The starting design was a 94-residue minibinder, modeled against loops and strands of a cupin domain-containing protein from Pontibacter.

Target sequence: MAFILSGAASKLEKLNTGRTREWLANKQMGTTQTALLENYFDKGGYVPPHYHDTEELLVCLEGNGRIIIKDEQFDFPAGSTAIIPAMTVHEVQNAGDGVMRMLGFFPDAEPKTIWINE

Starting binder: MSRFARLKASFRRFLRRTSRGSGADRRRVAQHFNVAAYLLSDAEMDVLIDVLAGLPSPDEFLAALERIARTHRGRRGRRFLRRFIRRLRRFFRR

Predicted complex (target, then binder):
């Protein structure tokens, strides 16, 4: 059965890295095959190195980002889409002076994130 | 081509030449190698690039990777590398 999720069904989650995260859709909210995540990055906000066991699509909606994969950097401005293959360690940074907004799409209703720290 | 990209491409070629596994199995191993390769230092990457250029056997490659894992800085990285080595050994068994 199709249905509409309202803003009241989601939770904003403030994270220590200058990032606010909001699941727009995932298993807990009623999906079976996909998940959609939105991130808001303050100036200097970022996602530390991590990977997923699935492919991920990242869409920059506002601002100017940067994606880092080991020794390579990629500009990630508003209007661009990044294809992040499964098992690809990457970082995301807000490279601009204002807020950056980014969508993350997963072909899994419960995407797994594995952090590279230490 | 970056060092990281070169290493990943060389490893994929190595798998195609040395394994009997299905394409799906080779792809899964290569994906795990992407994470392993991310964890390597520049010097460690150079070692594996050189080893792969020499068209090693599976045993020769595993030996090189084991040596790297023994001296790798970082507890989490060493653990991942050891786990990957076990996966690769299983992959090459019949």
């Amino acid at each position: 059965m199709a249905f509409i999720l309202s803003g009241a069904a989601s939770k904003l989650e403030k994270l220590n890295t200058g990032r606010t995260r909001e699941w727009l859709a995932n298993k807990q909210m009623g999906t079976t095959q996909t998940a959609l995540l939105e991130n808001y990055f303050d100036k200097g906000g970022y996602v530390p190195p991590h990977y997923h066991d699935t492919e991920e699509l990242l869409v920059c909606l506002e601002g100017n980002g940067r994606i880092i994969i080991k020794d390579e950097q990629f500009d990630f401005p508003a209007g661009s889409t990044a294809i992040i293959p499964a098992m690809t360690v990457h970082e995301v940074q807000n490279a601009g002076d204002g807020v950056m907004r980014m969508l993350g799409f997963f072909p899994d209703a419960e995407p797994k994130t594995i952090w590279i720290n230490e | 081509m970056s060092r990281f990209a070169r290493l990943k491409a060389s490893f994929r070629r190595f798998l195609r030449r040395t394994s009997r596994g299905s394409g799906a199995d080779r792809r899964r191993v290569a994906q795990h190698f992407n994470v392993a390769a991310y964890l390597l230092s520049d010097a460690e990457m150079d070692v594996l690039i050189d080893v792969l250029a020499g068209l090693p056997s599976p045993d020769e490659f595993l030996a090189a990777l084991e040596r790297i894992a023994r001296t790798h800085r970082g507890r989490r990285g060493r653990r991942f590398l050891r786990r990957f080595i076990r996966r690769l050994r299983r992959f090459f068994r019949r």

Binder helix 2 supplied much of the interface. Its Q31 and H32 lay against target M87, V35 against target Y51, M87 and V89, Y38 against target P49, K70, V89 and I116, and L39 against target I116. Target K70 also met binder F4 and M45 and formed hydrogen bonds with the binder backbone at Y38 and L40. Near the binder's N terminus, S2 touched target E72 and F4 touched target I69.

All structures and binding effects were computed, and none was tested experimentally. Each design was compared with its parent, the best design up to that point.

## Design 1: position 38

Y to M at position 38 was predicted to be strongly unfavorable for binding. Tyrosine had contacted four target residues, whereas the variant could not be placed reliably. A flexible thioether may have been a poor substitute for the broad ring.

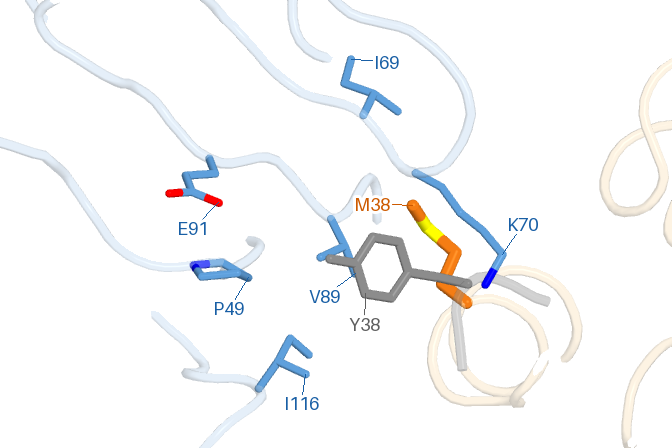
Y to M at position 38, with the old side chain gray, the new one orange, and target residues including P49, K70, V89 and I116 blue. In every panel, a dashed line is a polar contact in that particular model; the text follows the consensus of the predictions, so the two can differ.

## Design 2: position 38

With Y to L at position 38, the binder was expected to associate far less readily than the parent. No dependable pose emerged, suggesting that hydrophobicity alone could not replace tyrosine's shape and reach.

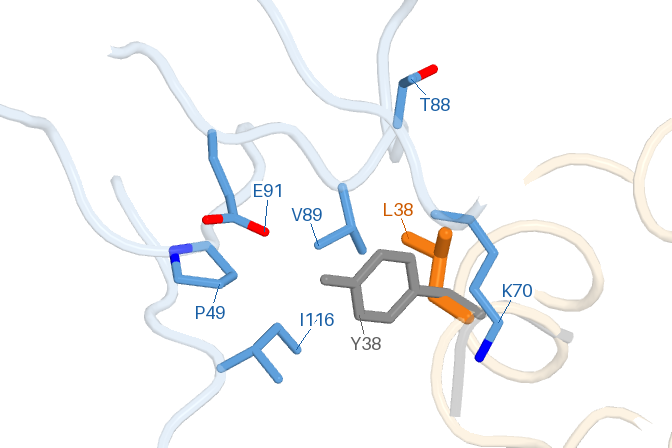
Y to L at position 38, overlaid on the parent's pose near target P49, K70, V89 and I116.

## Design 3: positions 5 and 8

For A to R at position 5 with K to V at position 8, the model indicated improved binding. Neither helix 1 position had engaged the target consistently. R5 now formed a salt bridge with target E72, while V8 made no lasting contact. The charge pair was a plausible explanation, although the mutations were not tested separately. This design became the parent.

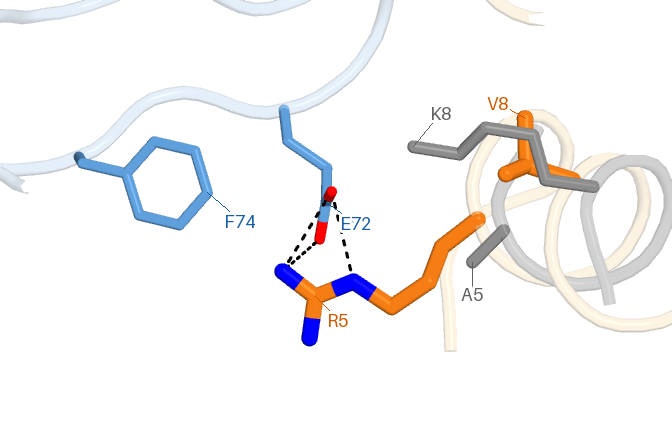
A to R at position 5 and K to V at position 8, with target E72 and F74.

## Design 4: position 4

Given F to Y at position 4, binding was expected to improve. The helix 1 ring still lay against target I69 and K70, and the residue gained a backbone hydrogen bond to target D71. Binder R5 also settled against target E72. The added hydroxyl may have helped seat the start of the helix without sacrificing aromatic packing. The mutation was carried forward.

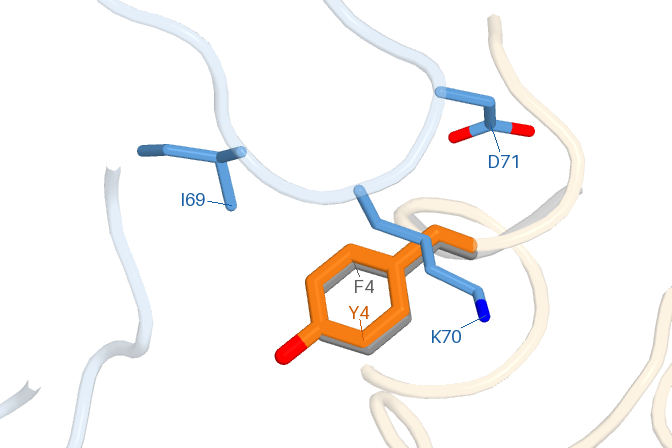
F to Y at position 4, with target I69, K70 and D71.

## Design 5: positions 31 and 73

Q to E at position 31 with R to S at position 73 was computed to be roughly neutral for binding. Glutamate, similar in size to glutamine, preserved the contact with target M87, and loop position 73 had no stable partner before or after. Neither mutation was kept.

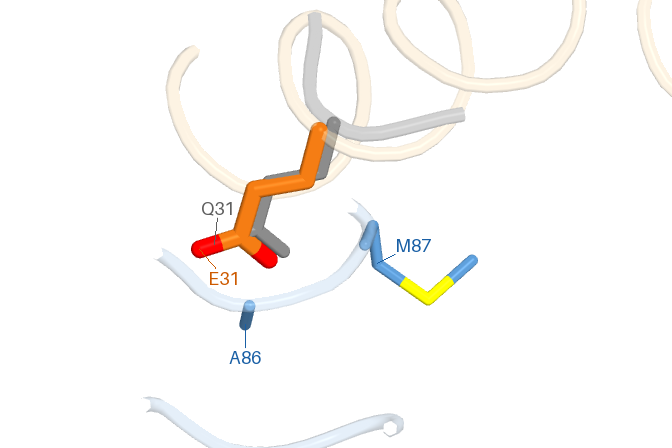
Q to E at position 31, with target A86 and M87.

## Design 6: position 38

With Y to E at position 38, the binder was predicted to associate much less readily, and its placement was uncertain. Although target K70 offered a positive charge nearby, a carboxylate probably suited the nonpolar target V89 and I116 poorly.

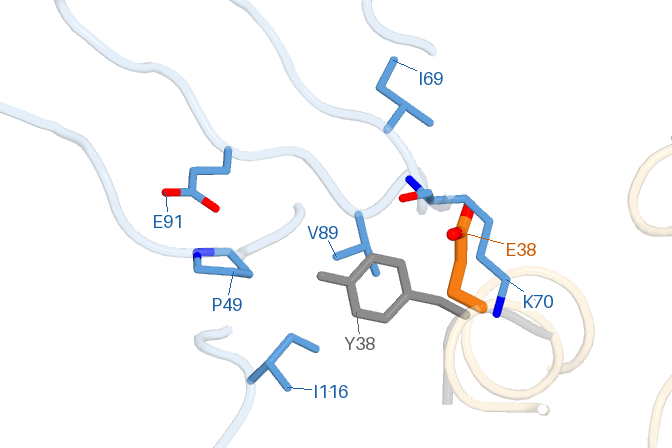
Y to E at position 38, near target K70, V89, E91 and I116.

## Design 7: position 39

For L to P at position 39, the model indicated severely impaired binding. Leucine had rested against target I116, and the variant had no reliable binding mode. Proline lacks a backbone amide hydrogen and may have distorted the end of helix 2 as well as removing that contact.

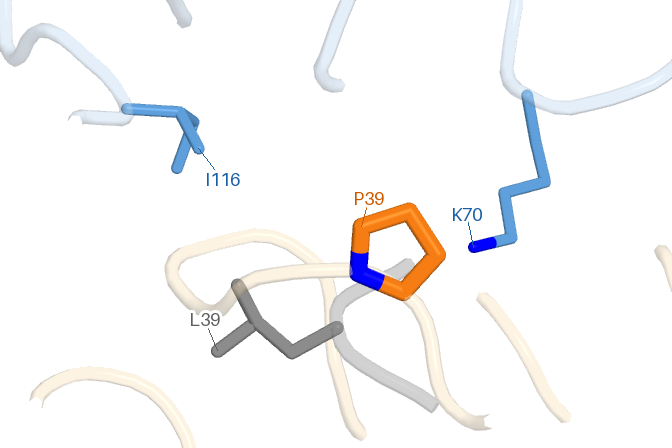
L to P at position 39, overlaid on the parent's pose with target K70 and I116.

## Design 8: position 34

Given N to V at position 34, expected binding was greatly diminished. Asparagine had only grazed target M87 and T88, and valine grazed M87 alone. Packing was lost between binder V35 and target V89 and between binder R5 and target E72, while binder R76 reached target E118. The sparse local contacts did not explain so large an effect, though β-branched valine may have unsettled helix 2.

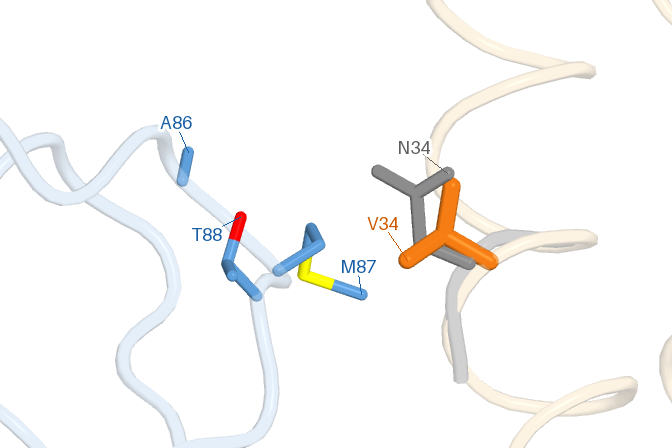
N to V at position 34, with target A86, M87 and T88.

## Design 9: positions 2 and 4

S to N at position 2 with Y to Q at position 4 was predicted to be highly unfavorable for binding. Target D71 lost its hydrogen bonds with binder positions 2, 3 and 4. Binder Q4 still touched target K70 but not I69, and binder R5 ceased packing against target E72. New contacts from binder N34 to the backbone of target M87 and from binder R76 to target E118 apparently did not compensate. Either mutation could have loosened the N-terminal segment.

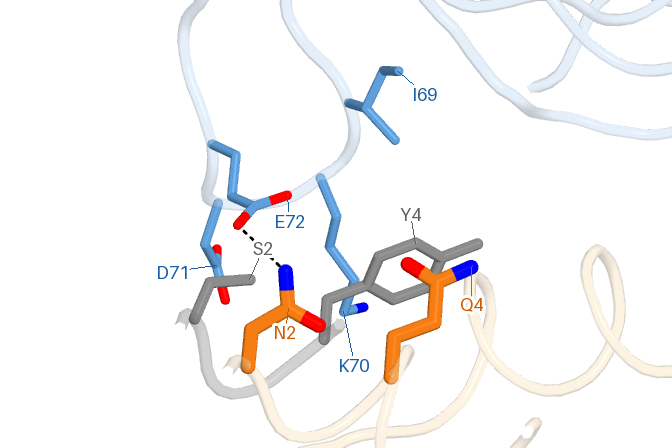
S to N at position 2 and Y to Q at position 4, with target I69, K70, D71 and E72.

## Design 10: position 38

With Y to H at position 38, the binder was expected to associate less readily than the parent. Histidine kept the contacts with target K70 and V89, including the backbone hydrogen bond, but missed target I116. Binder R5 also lost its packing against target E72. The penalty was milder than for the nonaromatic replacements, suggesting that a smaller ring filled part of tyrosine's role.

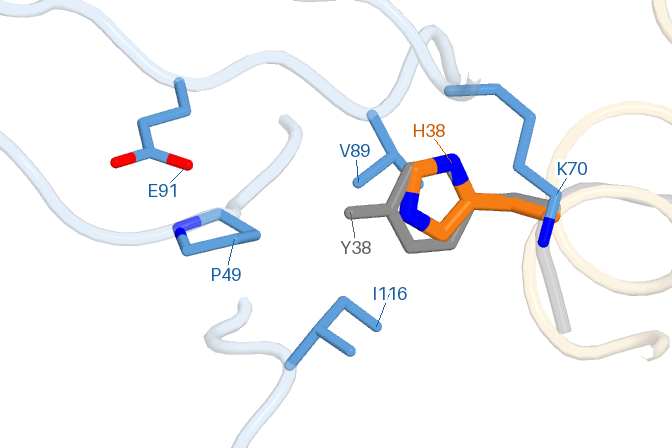
Y to H at position 38, near target P49, K70, V89 and I116.

## Design 11: position 74

For G to R at position 74, the model indicated essentially unaltered binding. Neither residue at this loop position engaged the target persistently, so the added charge apparently found no partner. The parent was retained.

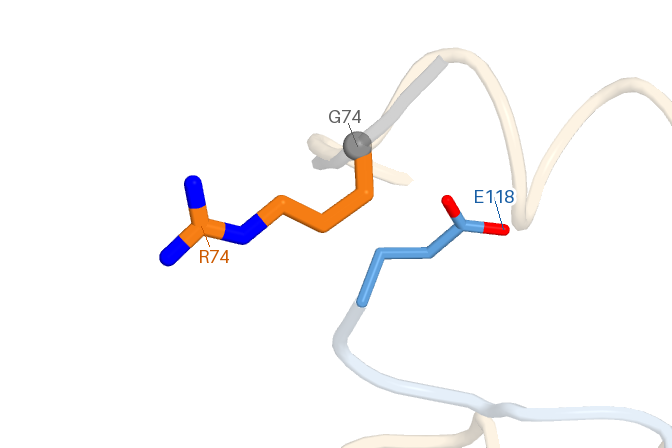
G to R at position 74, with target E118.

## Design 12: position 76

Given R to Q at position 76, binding was expected to improve. Arginine in helix 5 had merely brushed target N117. Glutamine hydrogen-bonded to the backbone of target W115 and N117 and lay against I116 between them. Its shorter, neutral side chain can both donate and accept hydrogen bonds, which probably suited this loop's main chain. This design became the parent.

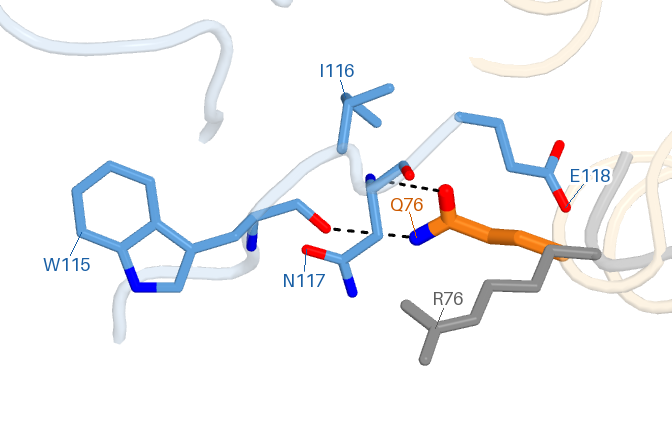
R to Q at position 76, with target W115, I116, N117 and E118.

## Design 13: position 38

Y to D at position 38 was computed to be strongly unfavorable for binding, and no trustworthy complex was obtained. Short, charged aspartate was probably unable to cover target V89 and I116 as tyrosine had.

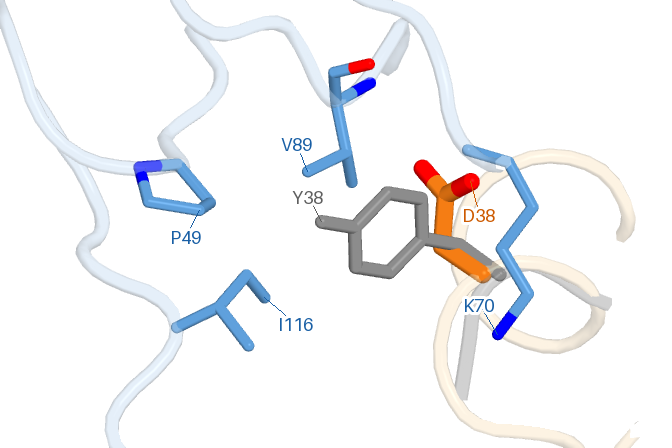
Y to D at position 38, overlaid on the parent's pose with target P49, K70, V89 and I116.

## Design 14: positions 32 and 76

With H to A at position 32 and Q to R at position 76, the binder was predicted to associate far less readily. Alanine lost histidine's contact with target M87. Arginine gave up both hydrogen bonds to the target backbone and only skimmed target I116 and N117. The reversion undid the gain of design 12, but the share due to alanine was not isolated.

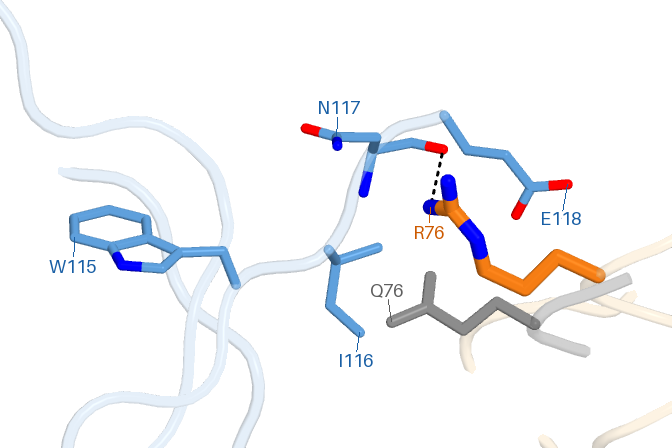
Q to R at position 76, with target W115, I116, N117 and E118.

## Design 15: positions 38 and 76

For Y to M at position 38 with Q to L at position 76, the model indicated severely impaired binding and left the pose unresolved. A leucine side chain could not form glutamine's hydrogen bonds, but methionine alone had fared poorly in design 1, so leucine's contribution remained unknown.

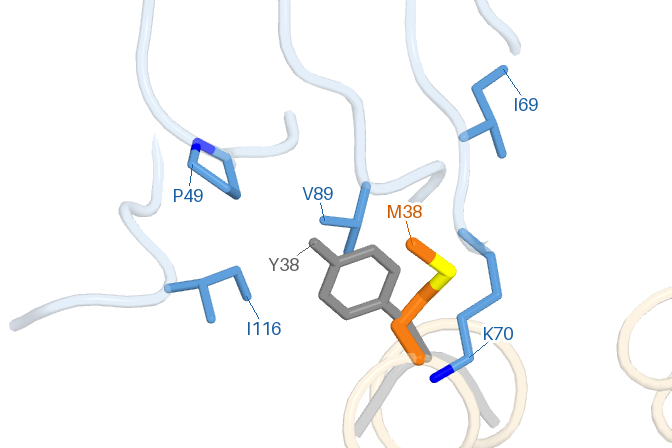
Y to M at position 38, with target P49, I69, K70, V89 and I116.

## Design 16: position 38

Given Y to M at position 38 alone, expected binding was greatly diminished. This time a pose was obtained, in which methionine kept the contacts with target K70 and V89 but not I116. Binder R3 and Y4 lost their backbone hydrogen bonds to target D71, and Y4 left target I69. Tyrosine at position 38 may therefore also have helped hold helix 1 in place.

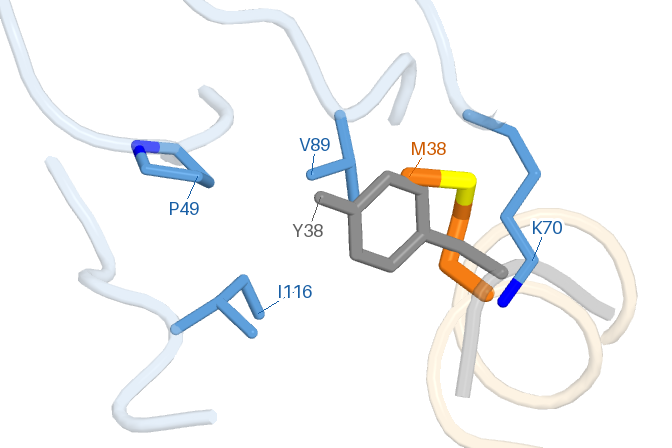
Y to M at position 38, with target P49, K70, V89 and I116.

## Final design and target preferences

Design 12 was the best overall, with predicted binding far better than that of the starting design. It carried F to Y at position 4, A to R at position 5, K to V at position 8 and R to Q at position 76.

Final binder: MSRYRRLVASFRRFLRRTSRGSGADRRRVAQHFNVAAYLLSDAEMDVLIDVLAGLPSPDEFLAALERIARTHRGRQGRRFLRRFIRRLRRFFRR

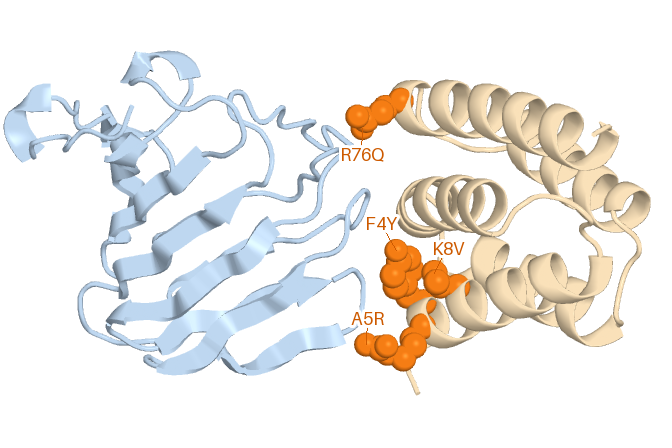
The final complex, with the target pale blue, the binder pale orange and side chains that differ from the start as orange spheres.

The predictions favored a binder that engaged three patches. At the center, tyrosine at position 38 spanned target K70, V89 and I116, supported by nonpolar binder V35 and L39, with binder Q31 and H32 against target M87. At the N terminus, binder S2, R3 and aromatic Y4 hydrogen-bonded to target D71, and positively charged R5 paired with target E72. On helix 5, a neutral amide at position 76 met the backbone of target W115 and N117.

The predictions tolerated the mutations tried at binder positions 31, 73 and 74. They disfavored aliphatic, acidic or smaller aromatic residues at position 38, proline at 39, valine at 34, arginine at 76, and the combined loss of S2 and Y4.